# Mutating a minibinder against a forkhead box transcription factor from Bacillales

Target sequence: MRLDLVRKIEFAIKSHGGKATLKEIYDYVEKSFYQLGLDDYKDWKSQVRKHIHMHSSDCDIYRGERDLFYSVEGKGKGIWGLRQSNT

Starting binder: SLAGFSPKVQFEFLFFHFGIAFMADPNLTPEQRRLFRRLEEEVEKAGEDFRELLRLVREFAAQVKNISPKARRLLEETISFLEKVVQ

Folding the sequences together gives this model.
């Protein structure tokens, strides 16, 4: 089953009780490739950060995508949470 | 809890975690890996056909008997979820 990166990030945070460090998100996403070779691991981490920021209204690059993530305890702490969207 | 997710997304969460646990098994055989990759393809084709998803996952479970306890638990949770949806 092929999931896009945004959905993997959602699942990473959800599986960590609704809040996760960036390292926890990286580790989770890396496992989702089933340890298949990634030729450029630096590029995929950059894509993770990009998609987190694009889906967080707290961030400068936000352009009206689904607002899925928030920065826990402020930007620069590297902790991300899931916004509630079930109401 | 998976509250706030559609049934399809709830299935994706369960199946995704099963896949990570299953593919992380150091004793995974090439045949088991091939069977799982085929299951992934069929799950993608089935889309939101939950009766077909249940059939596919049950058939897979019958083919792979010696999997890790974690992978088995997640597989059983996935089947149980699908059974509730198609009820």
């Amino acid at each position: 089953m092929r999931l896009d990166l945004v959905r993997k990030i959602e699942f990473a945070i959800k599986s960590h009780g609704g809040k996760a460090t960036l390292k926890e998100i990286y580790d989770y996403v890396e496992k989702s490739f089933y340890q298949l070779g990634l030729d450029d691991y630096k590029d995929w981490k950059s894509q993770v950060r990009k998609h987190i920021h694009m889906h967080s209204s707290d961030c400068d690059i936000y352009r009206g995508e689904r607002d899925l993530f928030y920065s826990v305890e402020g930007k620069g702490k590297g902790i991300w949470g899931l916004r509630q969207s079930n109401t | 809890s998976l509250a706030g997710f559609s049934p399809k997304v709830q299935f994706e969460f369960l199946f995704f975690h099963f896949g990570i646990a299953f593919m992380a098994d150091p004793n995974l055989t090439p045949e088991q890996r091939r069977l799982f990759r085929r299951l992934e393809e069929e799950v993608e084709k089935a889309g939101e056909d939950f009766r077909e998803l249940l059939r596919l996952v049950r058939e897979f479970a019958a083919q792979v008997k010696n999997i890790s306890p974690k992978a088995r638990r997640l597989l059983e949770e996935t089947i149980s979820f699908l059974e509730k949806v198609v009820q």

All structures and binding effects described here are computed predictions, not laboratory measurements.

## 1. F13L

Q: Should I expect F13L to boost binding over the starting binder, our initial reference?

A: No, expect a large decline. In the reference, F13 on the binder's first helix rests against target F11, K14 and S15. With leucine, the binder cannot be placed reliably, suggesting that this patch needs a broad aromatic ring.

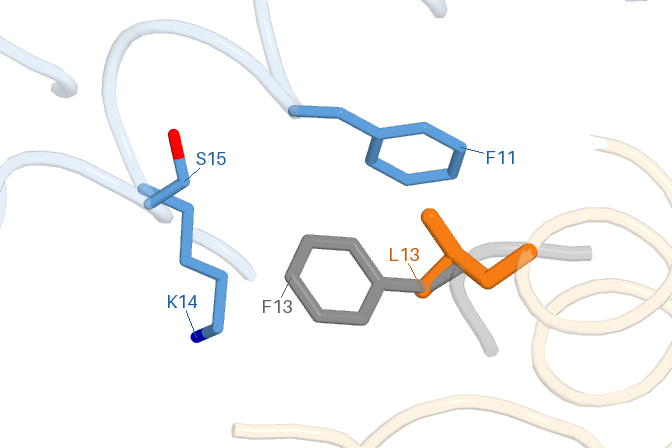
F13L beside target F11, K14 and S15, with the old side chain gray, the new one orange and target residues blue. In every panel, a dashed line is a polar contact in that particular model; the text counts only contacts that most of the models share.

## 2. F15H

Q: Does binding survive F15H intact?

A: Yes, predicted binding is about the same. Histidine, like phenylalanine, reaches from the first helix to target M1, so this contact appears to tolerate a more polar ring. The reference keeps F15.

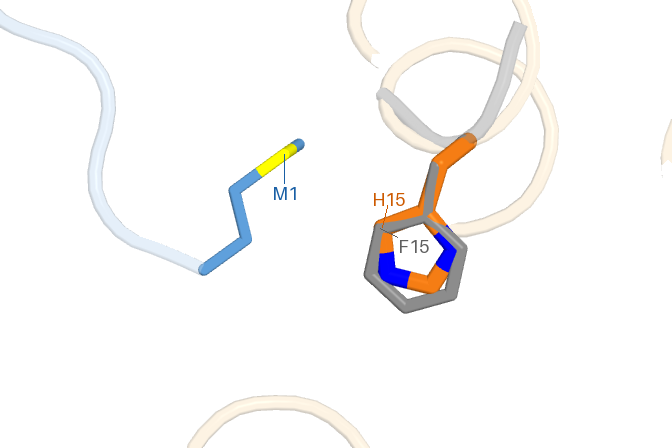
F15H beside target M1.

## 3. F13S

Q: How does F13S alter the way the binder recognises the target?

A: Predicted recognition worsens greatly, and no dependable bound arrangement emerges. Small, polar serine probably cannot cover target F11, K14 and S15 as phenylalanine does. The reference keeps F13.

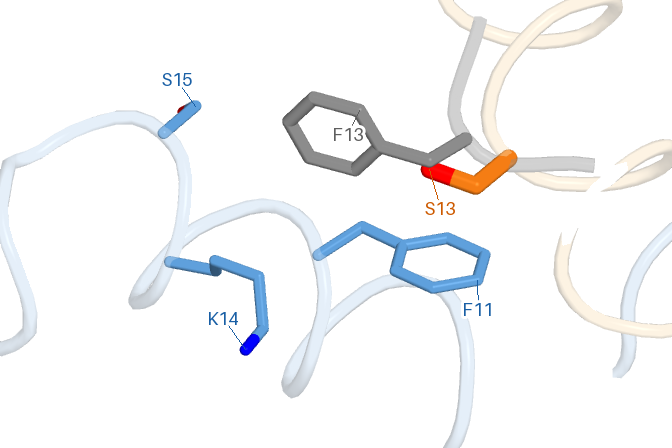
F13S beside target F11, K14 and S15.

## 4. G4Y

Q: In which direction, if any, does G4Y shift binding?

A: No clear shift is predicted. Glycine, in the binder's opening loop, only grazes target N86. Tyrosine lies against target L82, Q84 and S85 and hydrogen-bonds to the backbone of target R83. These added contacts bring no evident benefit, and the reference keeps G4.

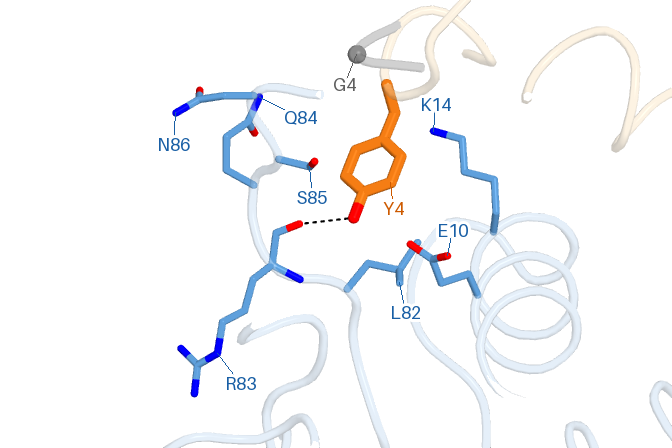
G4Y with target L82, R83, Q84, S85 and N86.

## 5. F16W

Q: Is binding diminished in the F16W design?

A: Yes, predicted binding is diminished. On the first helix, both rings contact target L3, K8, F11, Y28 and S32, so the contacts alone do not explain the decline. Tryptophan may be too bulky here. The mutation is dropped.

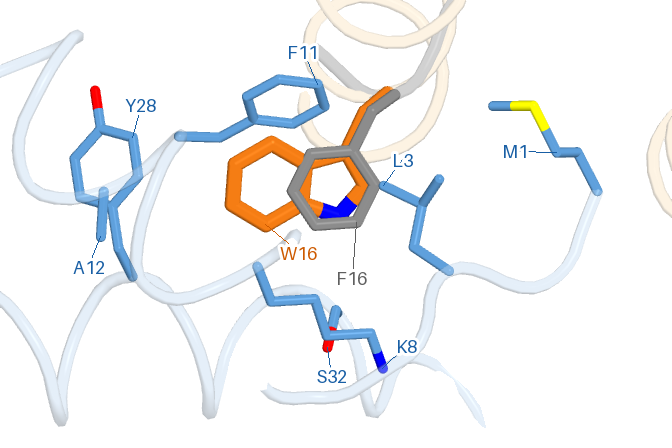
F16W among target L3, K8, F11, Y28 and S32.

## 6. V9R

Q: Should I expect V9R to boost binding?

A: No, expect little change. Arginine preserves this first-helix valine's contacts with target R7 and F11. It adds a salt bridge to target E10 but approaches the positive target residues R7 and R66, so attraction and repulsion may cancel. The reference keeps V9.

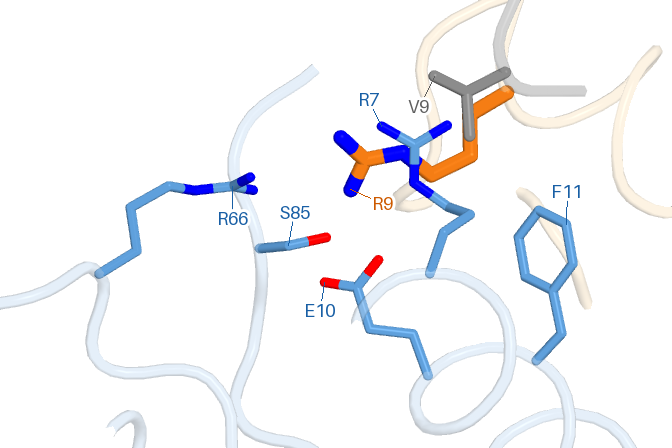
V9R with target R7, E10, F11 and R66.

## 7. E44D

Q: Does binding survive E44D intact?

A: Yes, and it is predicted to improve. Glutamate, on the binder's second helix, only brushes target M1 and R2. Aspartate settles against M1 and hydrogen-bonds to the R2 backbone. The shorter side chain seems to position the same charge better. This design becomes the reference.

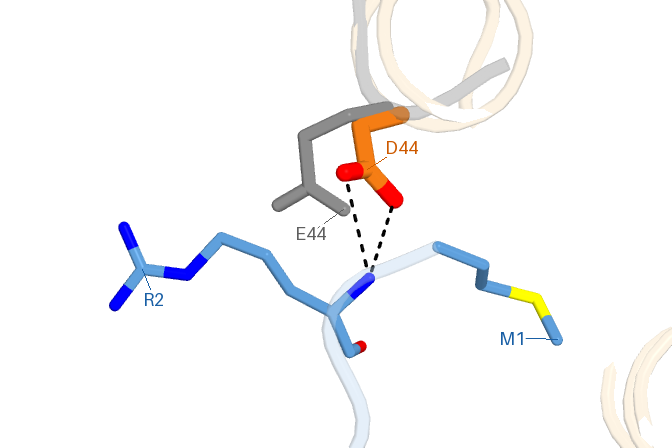
E44D beside target M1 and R2.

## 8. V43L

Q: How does V43L alter recognition of the target?

A: Predicted recognition is essentially unchanged. This second-helix valine has only a glancing contact with target M1, and leucine finds no consistent partner. Binder E40 also loses its hydrogen bond to target Y34, apparently at little cost. The reference keeps V43.

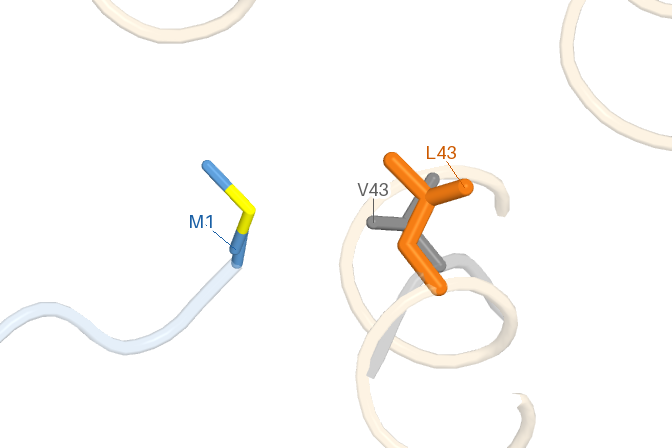
V43L with target M1.

## 9. F36L

Q: Which way, if at all, does binding move with F36L?

A: Downward: predicted binding deteriorates. The second-helix phenylalanine presses against target Y34, which leucine scarcely reaches, and binder R37 loses its Y34 contact too. Binder E40 exchanges its side-chain hydrogen bond to the target M1 backbone for one between backbones, and gains another to target Q35. The ring probably helps seat this helix, and the reference keeps it.

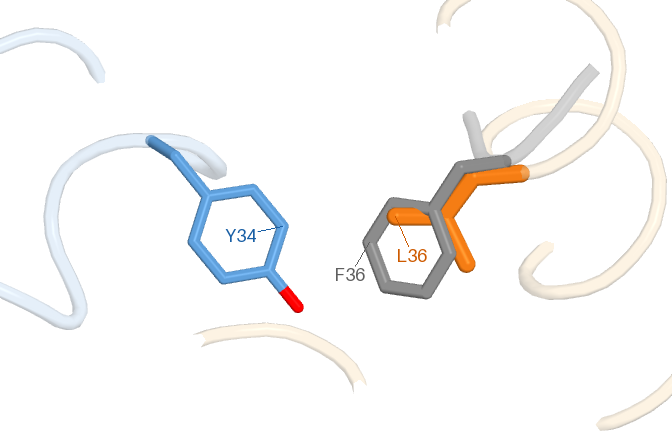
F36L beside target Y34.

## 10. F5W

Q: Is binding diminished in the F5W design?

A: No, predicted binding is enhanced. In the binder's opening loop, phenylalanine contacts target T87, whereas tryptophan lies against target F11 and K14. The larger ring plausibly extends the packing around binder F13, which shares those partners. This design, carrying E44D + F5W, becomes the reference.

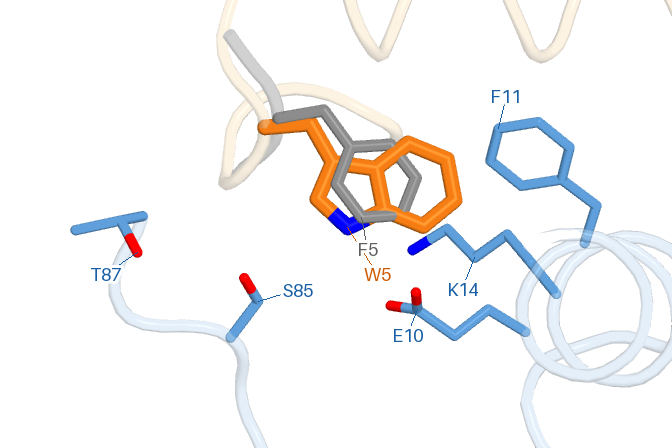
F5W with target F11, K14 and T87.

## 11. I20K

Q: Should I expect I20K to boost binding?

A: No, expect a decline. Isoleucine on the first helix nestles against target Y28, K31 and S32; lysine gives these up for target Y34. Lost hydrophobic packing is a likely cause, perhaps with repulsion from target K31. The reference keeps I20.

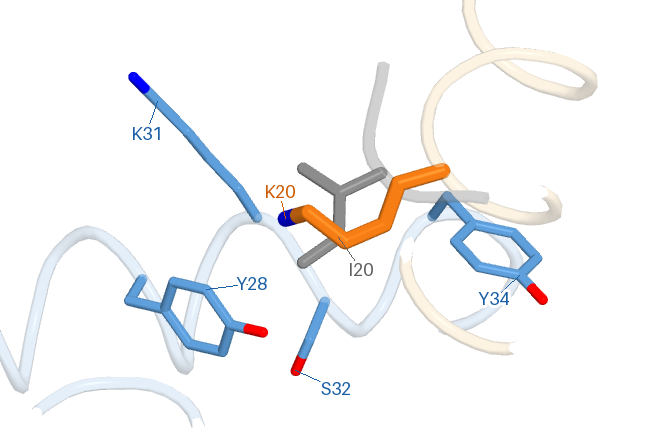
I20K with target Y28, K31, S32 and Y34.

## 12. F13I

Q: Does binding survive F13I intact?

A: No, predicted binding weakens sharply, and the binder's placement becomes uncertain. Like leucine, isoleucine is hydrophobic but apparently cannot replace a flat ring against target F11, K14 and S15. The reference stands.

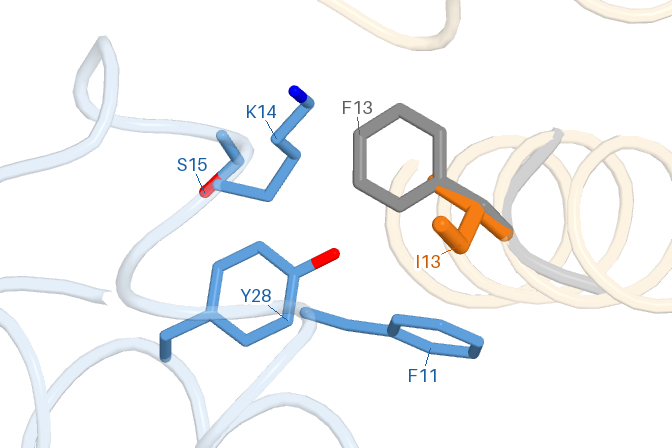
F13I overlaid on the reference's pose, with target F11, K14, S15 and Y28.

## 13. F13K

Q: How does F13K alter recognition of the target?

A: Predicted recognition becomes far worse. Lysine still touches target F11 and K14 but loses S15. Elsewhere, binder L2, F16 and I20 lose contact with target K14, M1 and Y28, respectively. New hydrogen bonds from binder H17 and E40, and packing by binder V43, do not compensate. The missing ring again seems responsible, and the reference keeps F13.

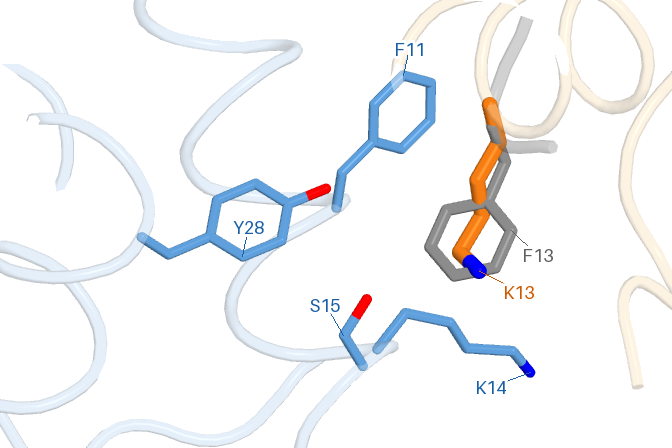
F13K with target F11, K14, S15 and Y28.

## 14. E40L

Q: In which direction, if any, does E40L shift binding?

A: Downward: modelled binding deteriorates. This second-helix glutamate contacts target M1 and Y34, hydrogen-bonding to the former's backbone and the latter's side chain. Leucine still meets M1, with a hydrogen bond between backbones, but loses Y34. The site seems to prefer a side chain that accepts hydrogen bonds. The reference keeps E40.

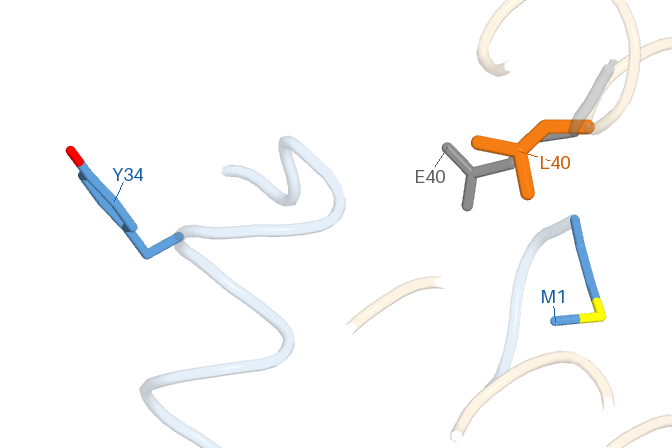
E40L with target M1 and Y34.

## 15. V9E

Q: Is binding diminished in the V9E design?

A: Yes, it is predicted to weaken. Glutamate stays against target R7 and forms a salt bridge with it, but loses valine's contact with target F11. Since V9R preserves that contact and is tolerated, covering F11 probably matters more than pairing charges. The reference keeps V9.

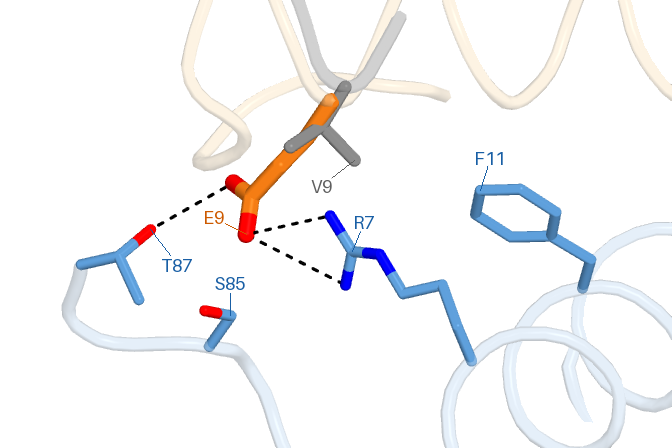
V9E beside target R7 and F11.

## 16. F16N

Q: Should I expect F16N to boost binding?

A: Yes, a boost is predicted. Phenylalanine touches target M1, L3, K8, F11, Y28 and S32. Asparagine keeps the L3 and F11 packing and hydrogen-bonds to Y28 and S32, while binder V43 gains packing against target M1. Given the F16W result, a compact amide seems to suit these hydroxyl-bearing neighbours better than a bulky ring. This design becomes the reference.

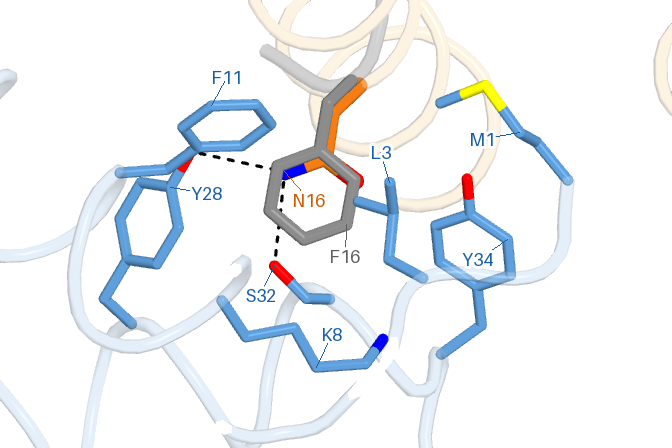
F16N among target L3, F11, Y28 and S32.

## The resulting binder

The best design carries E44D + F5W + F16N. It is predicted to bind far better than the starting binder, and its interface is modelled with confidence.

Final sequence: SLAGWSPKVQFEFLFNHFGIAFMADPNLTPEQRRLFRRLEEEVDKAGEDFRELLRLVREFAAQVKNISPKARRLLEETISFLEKVVQ

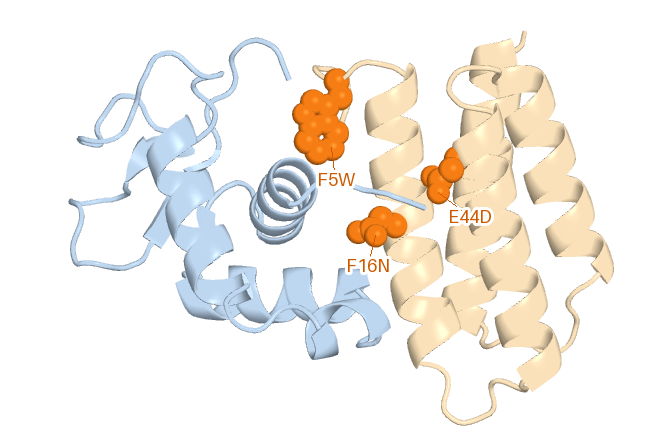
The whole final complex, with the target pale blue, the binder pale orange and the mutated side chains as orange spheres.

## What this target wants

The predictions favor aromatic cover over target F11 and K14, supplied by binder F13, the most sensitive position tested, and W5. Along the first helix, they favor a side chain at position 9 that reaches target F11, a compact hydrogen-bonding residue at 16 for target Y28 and S32, and hydrophobic isoleucine at 20. On the second helix, they favor phenylalanine at 36 against target Y34, with glutamate at 40 and aspartate at 44 bonding to the backbone of target M1 and R2.

They disfavor aliphatic or polar replacements at binder position 13, extra bulk at 16, lysine at 20, leucine at 36 or 40, and a salt bridge at 9 that comes at the expense of packing against target F11.